Interviewer: The target is the Surface-adhesin protein E-like domain-containing protein from Gemmatimonadota.

Target sequence: MIRYATRIALIALLACLVNPVPARAQAPWRQVYKDADVTVIFDTASLALQSPGTWTTVTSWDYARPRITEQKKQYSRLVERAYVRCSPVRVKRVRSTVYAANNVLVRDEGEVDPRDQAHMVWDRPKQGTSGKNAFESVCGIIAKRATGKSAPAAAAPTKTAPKKAAPKATAKKTATR

Starting minibinder: MESAREEVERLKREFQEAQATDHKLLSLEREFKKFAKKVKTNKDYDSDEARALLKAFFKWQKERQ

The predicted pose of the binder on its target:
């Protein structure tokens, strides 16, 4: 354990001395799911509290086999910004960008207009899927950040501390918006 | 341009991929909504296969809510 911490510190120090690294290249991507068809990584630096119980996330879905858009363009990587609620896992996808090999941009679908986002339903990933497993792992990281000092931003700026009552009232009003 | 049959086959593939990973492009929902409109207004698109595909997709979406 101590040996790994020492090696990690040396590598990070050397990288900083060489040149400034783009924020995306330095993003602490963490693998949250992998199978024969897809690898899912999570940008832990993207994690931000949007509202009580709702977190903004960025994930990358790296497919082993190329997928094809409706314009017959191939892509193998999808980067997605989504809102996440946990207990149970619910996801609202608000931006998708697809890339071909070597991160060549194929299409940015753009961000869903904020007014339209209010009318979107929350997706509940099905048990036994990569989507469920990936976002359960994301929710585990969120929970550790909420209880650990490494993410005190969620605790420190929570002047309107997240409460169970807020989700109940929000559900009725969200349905009408 | 894509024919009605080609669009059905592509949308089936995209739907199968979304089901396998439980993850879909934002555009997939828009594509299925546009396809549903084509099925309602253009008889070249109105087939048992197209209707079955639409029913399966929107049932799958509803089950995720």

Every structure and binding outcome discussed here comes from computational prediction, not measurement.

The first round substitutes Ala50→Gly in the binder's third helix. The starting design, our template, has no reliable pose on the target, so Ala50 has no known partner. Does the variant outperform it?

Designer: No, it is predicted to underperform, and its pose is also uncertain. Glycine tends to destabilize helices, which may be the cost.

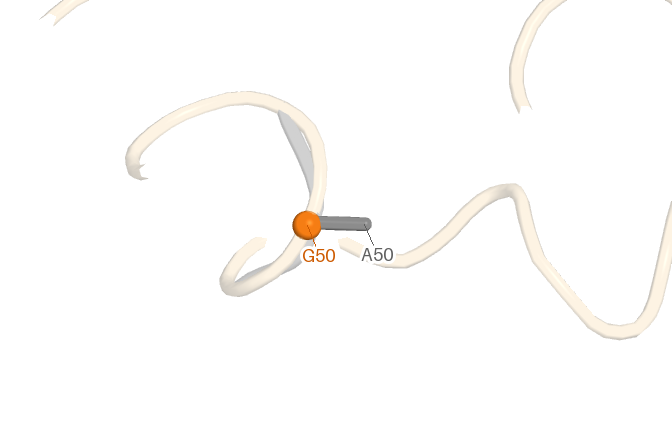
Ala50→Gly, with the old binder overlaid on the new pose and no target residue near enough to draw; close-ups show old side chains in gray, new ones in orange and target residues in blue. Dashes in these pictures mark polar contacts in a single prediction; the text goes by what most predictions agree on, which may be fewer bonds.

Interviewer: Next is Gln19→Tyr + Leu26→Gln + Glu31→Tyr + Glu63→Arg, spread over all three helices, with no established contacts. Tighter, looser or the same?

Designer: Looser, by prediction. The binder still has no dependable placement, and the substitutions can't be judged separately.

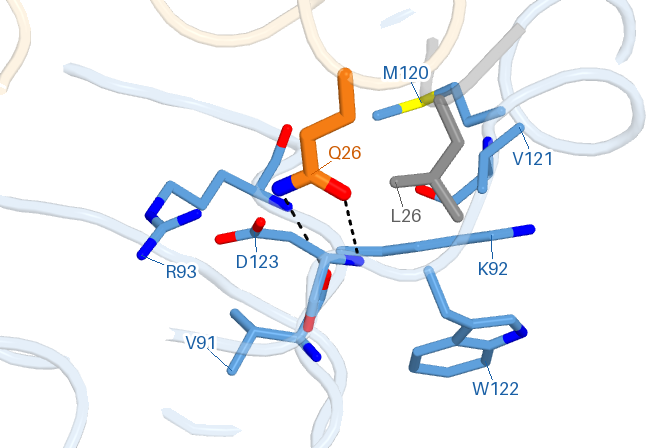
Leu26→Gln near target Arg93, Met120 and Trp122, with the old binder overlaid on the new pose.

Interviewer: Does Arg10→Tyr + His23→Phe + Leu25→Ala + Arg64→Glu compromise binding? Positions 23 and 25 lie in the loop after the first helix, and the others are helical.

Designer: Yes, in the model it does. With no trustworthy pose before or after, contacts can't say why.

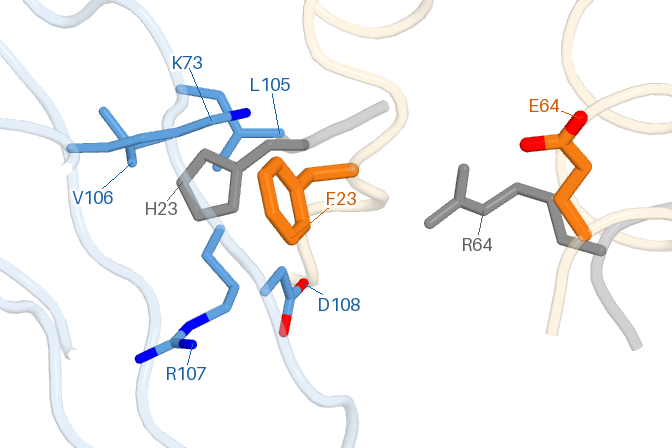
His23→Phe and Arg64→Glu, with target Lys73, Arg107 and Asp108 drawn and the old binder overlaid on the new pose.

Interviewer: Would Arg64→Glu alone, at the end of the third helix, be a step backward?

Designer: Yes, predicted binding worsens. This charge reversal is unfavorable by itself, though the pose is too uncertain to identify a partner.

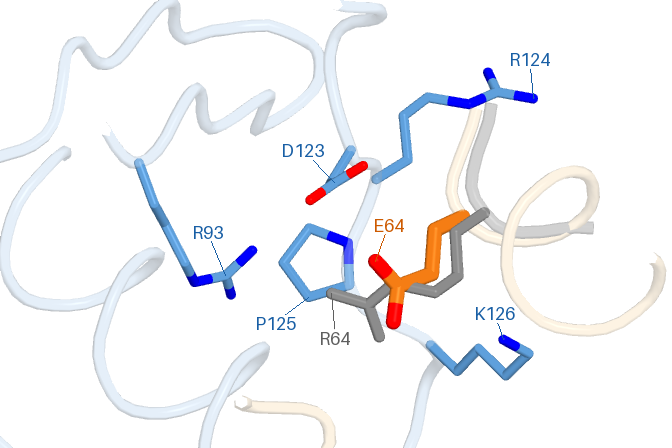
Arg64→Glu near target Asp123, Arg124 and Lys126.

Interviewer: Take Asp22→Tyr + His23→Gln in the loop, together with Glu31→Ile + Gln65→Trp in the second helix and at the tip of the chain. Is it correct that this beats the template?

Designer: No, it is expected to fall short. The added hydrophobic bulk comes with no settled binding site.

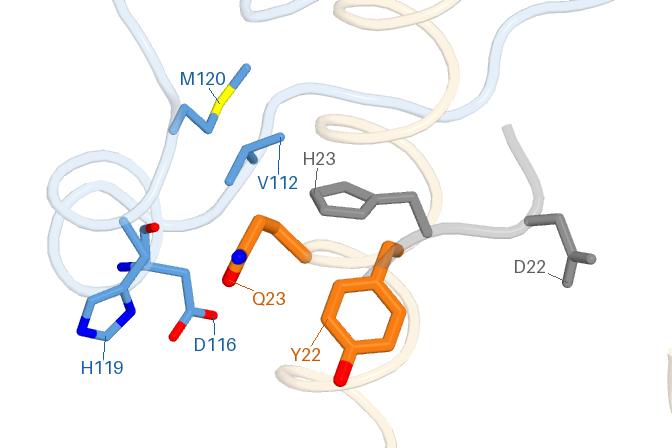
His23→Gln and Asp22→Tyr near target Val112, His119 and Met120, with the old binder overlaid on the new pose.

Interviewer: What is the verdict on Leu26→Ile, early in the second helix and so far without a known partner?

Designer: About the same, computationally. Isoleucine preserves size and hydrophobicity, which may explain that, but the pose stays unresolved.

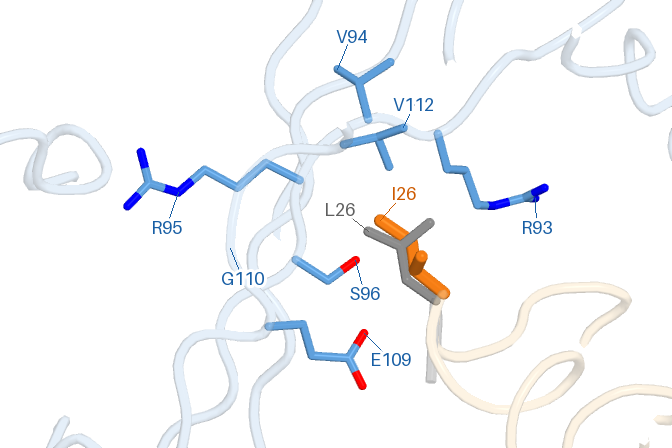
Leu26→Ile near target Arg93, Val94, Arg95 and Val112.

Interviewer: Arg10→Asn + Asp22→Ser replaces charges in the first helix and the loop with small polar groups. Does that hurt?

Designer: Yes, it weakens predicted binding. There is no reliable interface to explain the loss.

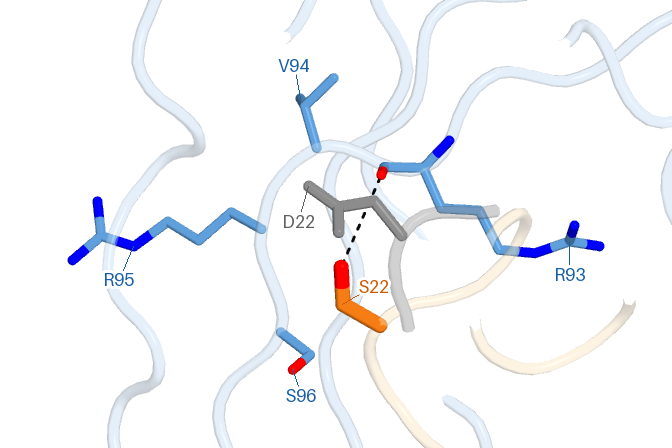
Asp22→Ser near target Arg93 through Ser96, with the old binder overlaid on the new pose.

Interviewer: Would Arg10→Lys + Asp22→Val + Trp60→Glu + Gln65→Val set the binder back? Trp60 sits in the third helix.

Designer: Yes, the model ranks it lower, again without a clear pose. Losing a large aromatic might disturb the binder's own packing, but that substitution isn't isolated.

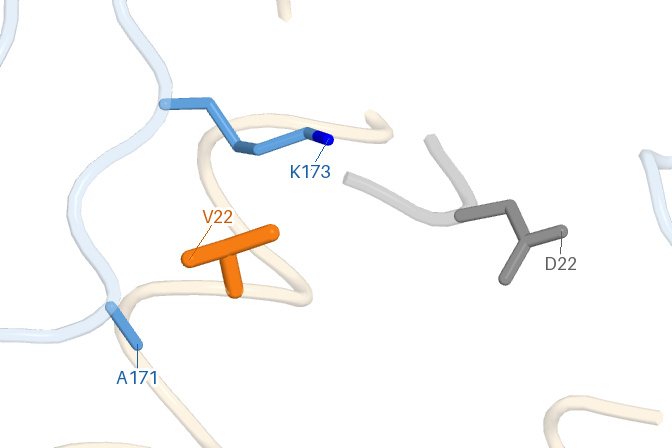
Asp22→Val near target Ala171 and Lys173, with the old binder overlaid on the new pose.

Interviewer: Does Arg13→Glu + His23→Trp, a charge reversal in the first helix and a bigger ring in the loop, outperform the template?

Designer: No, it is predicted to do worse. Neither new residue has contacts I can trust.

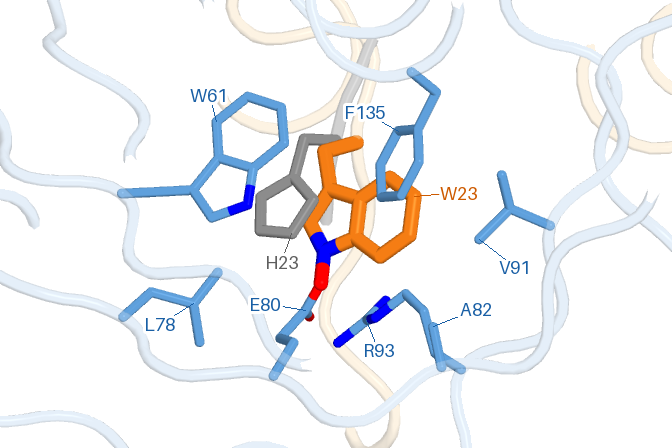
His23→Trp near target Trp61, Leu78, Glu80 and Arg93.

Interviewer: And Asp22→Gln by itself, in that same loop: tighter, looser or unchanged?

Designer: Looser in the prediction, with the placement still doubtful. Removing the negative charge here is apparently not enough.

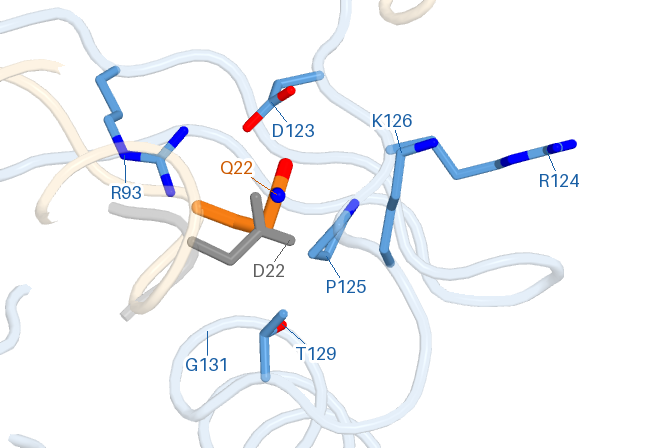
Asp22→Gln near target Arg93, Asp123, Pro125 and Thr129.

Interviewer: Does Asp22→Gly + Lys24→Leu compromise binding? Neither loop residue has an established contact.

Designer: No, it is a large predicted improvement and becomes the template. The binder now has a defined pose. Gly22 brushes the target's Arg93, Asp123, Pro125, Thr129 and Gly131, while the backbone of Leu24 hydrogen-bonds to that same Arg93.

Glycine may let the loop bend and sit close to the surface, which would fit the poorer results of variants carrying tyrosine, serine, valine or glutamine there. Removing Lys24 may also ease repulsion from the target's arginine. The two arrive together, so neither gets sole credit.

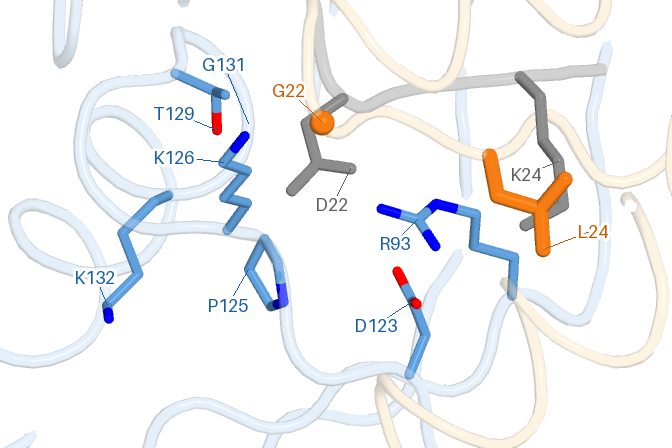
Asp22→Gly and Lys24→Leu near target Arg93, Asp123, Pro125, Thr129 and Gly131.

Interviewer: On this template, binder Arg10 rests against target Glu70, and Leu24 has its backbone bond to target Arg93. Would Arg10→Ile + Leu24→Val be a step backward?

Designer: Yes, predicted binding worsens sharply. Ile10 lies against the target's Glu70 and Lys72, while Val24 only grazes its Glu80 and Arg93. Binder Glu6 gains a salt bridge to target Lys72, and binder His23 picks up the target's Tyr63 and Leu78. However, binder Arg64 stops packing against target Arg124.

Such scattered changes suggest that the whole binder shifts. Losing a positive charge beside a glutamate could contribute, but this pair doesn't separate the causes.

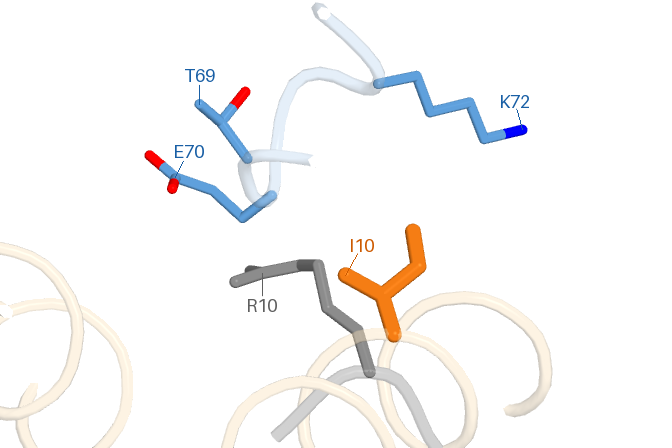
Arg10→Ile near target Thr69, Glu70 and Lys72.

Interviewer: Arg10→Lys keeps the positive charge in the residue lying against target Glu70. Does it outperform the template?

Designer: No, it is computed to be far worse. Lys10 still touches target Glu70 and even hydrogen-bonds to its backbone. Binder Glu17 and Glu31 gain packing against the target's Arg67 and Glu70 respectively, yet binder Arg64 again loses its packing with target Arg124.

Charge alone is evidently insufficient. Arginine's reach and flat guanidinium group may help hold an orientation that suits the far end of the interface, though the local contacts don't explain so large a drop.

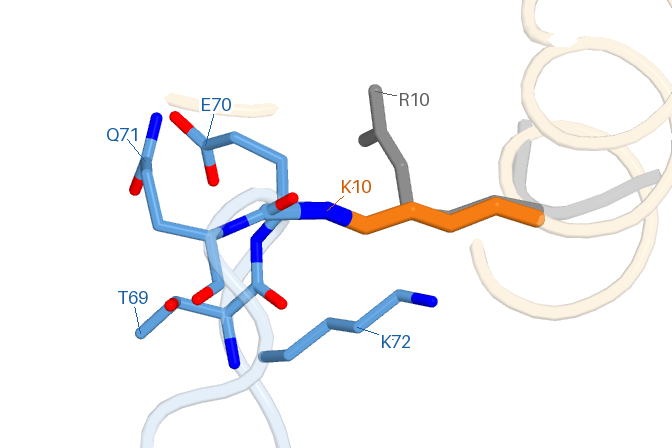
Arg10→Lys near target Thr69, Glu70, Gln71 and Lys72.

Interviewer: Glu31, in the binder's second helix, sits close to the like charge of target Glu70. What is the verdict on Glu31→Gln?

Designer: Tighter, by prediction, and this becomes the template. Gln31 packs against target Glu70 and hydrogen-bonds to it, while binder Arg30 gains packing against target Glu109. The likely reason is that glutamine keeps nearly the same shape but replaces a repelling carboxylate with an amide that can donate a hydrogen bond.

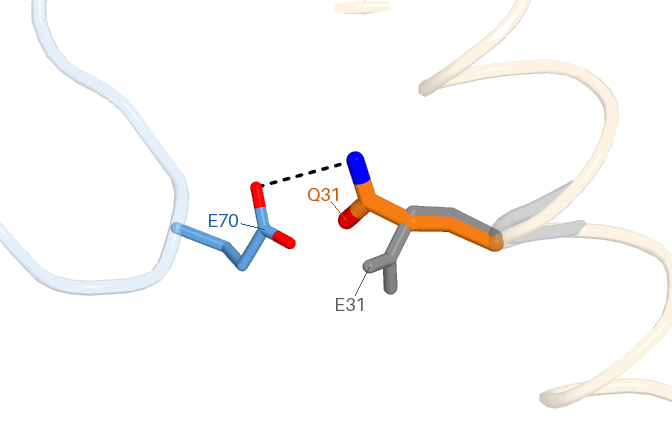
Glu31→Gln beside target Glu70.

Interviewer: Now Leu24→Val + Glu29→Gln + Arg30→Lys + Arg64→Gln. Leu24 has its backbone bond to target Arg93, and Glu29 grazes target Met120. Arg30 packs against target Glu109, forms a salt bridge with it and hydrogen-bonds to its backbone. Arg64 has a salt bridge to target Asp123, plus packing and a backbone-to-backbone bond with target Arg124. Does the set compromise binding?

Designer: No, it improves predicted binding, and all four substitutions carry forward. Val24 gives up the Arg93 bond and rests on target Asp123. Gln29 still only grazes target Met120. Lys30 keeps the salt bridge and the bond to the backbone of target Glu109, although both it and binder Ser27 lose their packing there. Gln64 gives up its salt bridge but packs against the target's Asp123 and Arg124 and hydrogen-bonds to the latter's backbone.

A neutral amide may suit that stretch of mixed charge, but no single substitution can claim the gain. Val24 is tolerated here, which suggests that Ile10 was the main trouble in their earlier pairing.

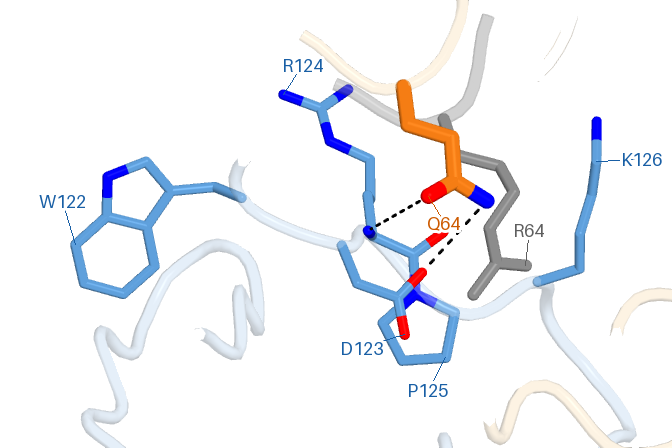
Arg64→Gln near target Trp122, Asp123, Arg124 and Pro125.

Interviewer: Consider Arg10→Leu + Glu17→Arg + Lys30→Gly + Gln31→Arg. Arg10 and Gln31 both contact target Glu70, Glu17 in the first helix forms a salt bridge with target Arg67, and Lys30 pairs with target Glu109. Is this a step backward?

Designer: Yes, a large one in the model. Leu10 and Gly30 make no lasting contact with the target. Arg17 lies against target Arg67, putting like charges together where there was a salt bridge. Arg31 still touches target Glu70 but loses the hydrogen bond. Binder His23 gains a bond to target Arg93, which doesn't make up the difference. Undoing several complementary pairings at once probably explains the fall, though I can't apportion it.

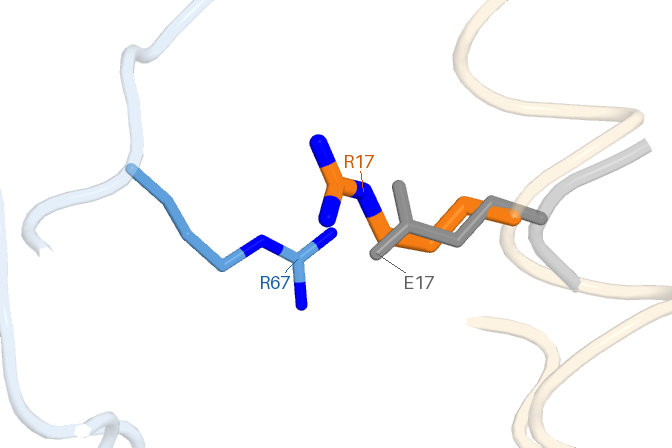
Glu17→Arg beside target Arg67.

Interviewer: Binder Leu26 packs against the target's Arg93, Val94, Arg95 and Val112. Is it correct that Leu26→Gln outperforms the template?

Designer: No, it is predicted to underperform. Gln26 packs against the target's Arg95, Ser96 and Glu109, and hydrogen-bonds to its Ser96 and the backbone of its Gly110. Binder His23 also bonds to target Arg93, and binder Ser27 regains target Glu109.

But position 26 no longer packs on either valine. Leucine probably suits the nonpolar surface made by those valines and the arginine stems, whereas glutamine's new bonds may do little more than replace those it makes with water. That fits the earlier tolerance of isoleucine, although that pose was uncertain.

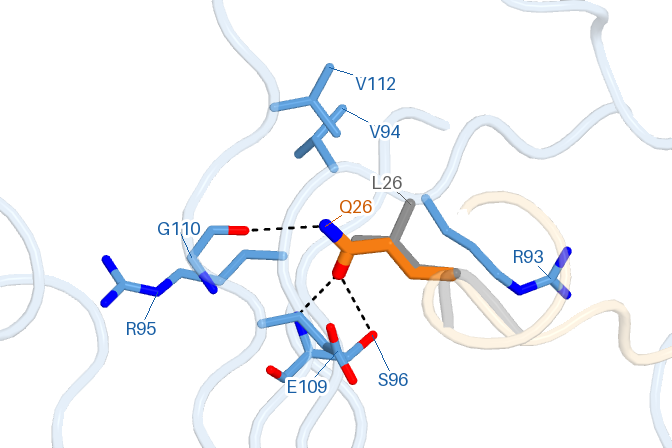
Leu26→Gln near target Arg93 through Ser96, Glu109, Gly110 and Val112.

Interviewer: Which design comes out best overall?

Designer: The template carrying Asp22→Gly + Lys24→Val + Glu29→Gln + Arg30→Lys + Glu31→Gln + Arg64→Gln. It is predicted to bind far better than the start, with a confidently modelled interface.

Final sequence: MESAREEVERLKREFQEAQATGHVLLSLQKQFKKFAKKVKTNKDYDSDEARALLKAFFKWQKEQQ

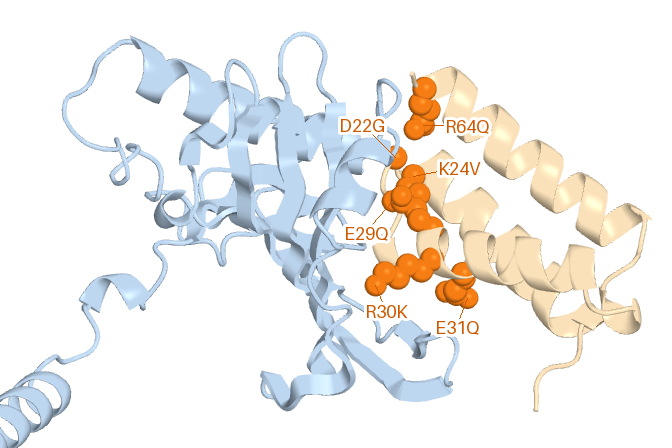
The whole final complex, with the target in pale blue, the binder in pale orange and side chains that differ from the start as orange spheres.

Interviewer: So what does this target want from a binder?

Designer: The predictions favor a close-fitting loop, with glycine at binder position 22 and a nonpolar residue at 24, the pairing that first gives a defined pose. Beside them, the backbone of binder Thr21 bonds to the target's Ser130 and Gly131. Binder His23 lies against the target's Trp61, Glu80 and Arg93 and hydrogen-bonds to Glu80. Position 26 favors a hydrophobic side chain such as leucine over the target's Val94 and Val112.

Around that center, the favored residues complement the target's charges: arginine at 10 and neutral glutamine at 31 for target Glu70, glutamate at 17 for target Arg67, and a positive side chain at 30 for target Glu109. At the binder's end, Gln64 meets the target's Asp123 and Arg124, while Gln61 and Gln65 rest on its Val121.

The predictions argue against replacing Arg10, even with lysine, against larger side chains at 22 or glutamate at 64, and against placing like charges beside the target's Glu70 or Arg67. They also discourage trading the hydrophobic packing at 26 for extra hydrogen bonds.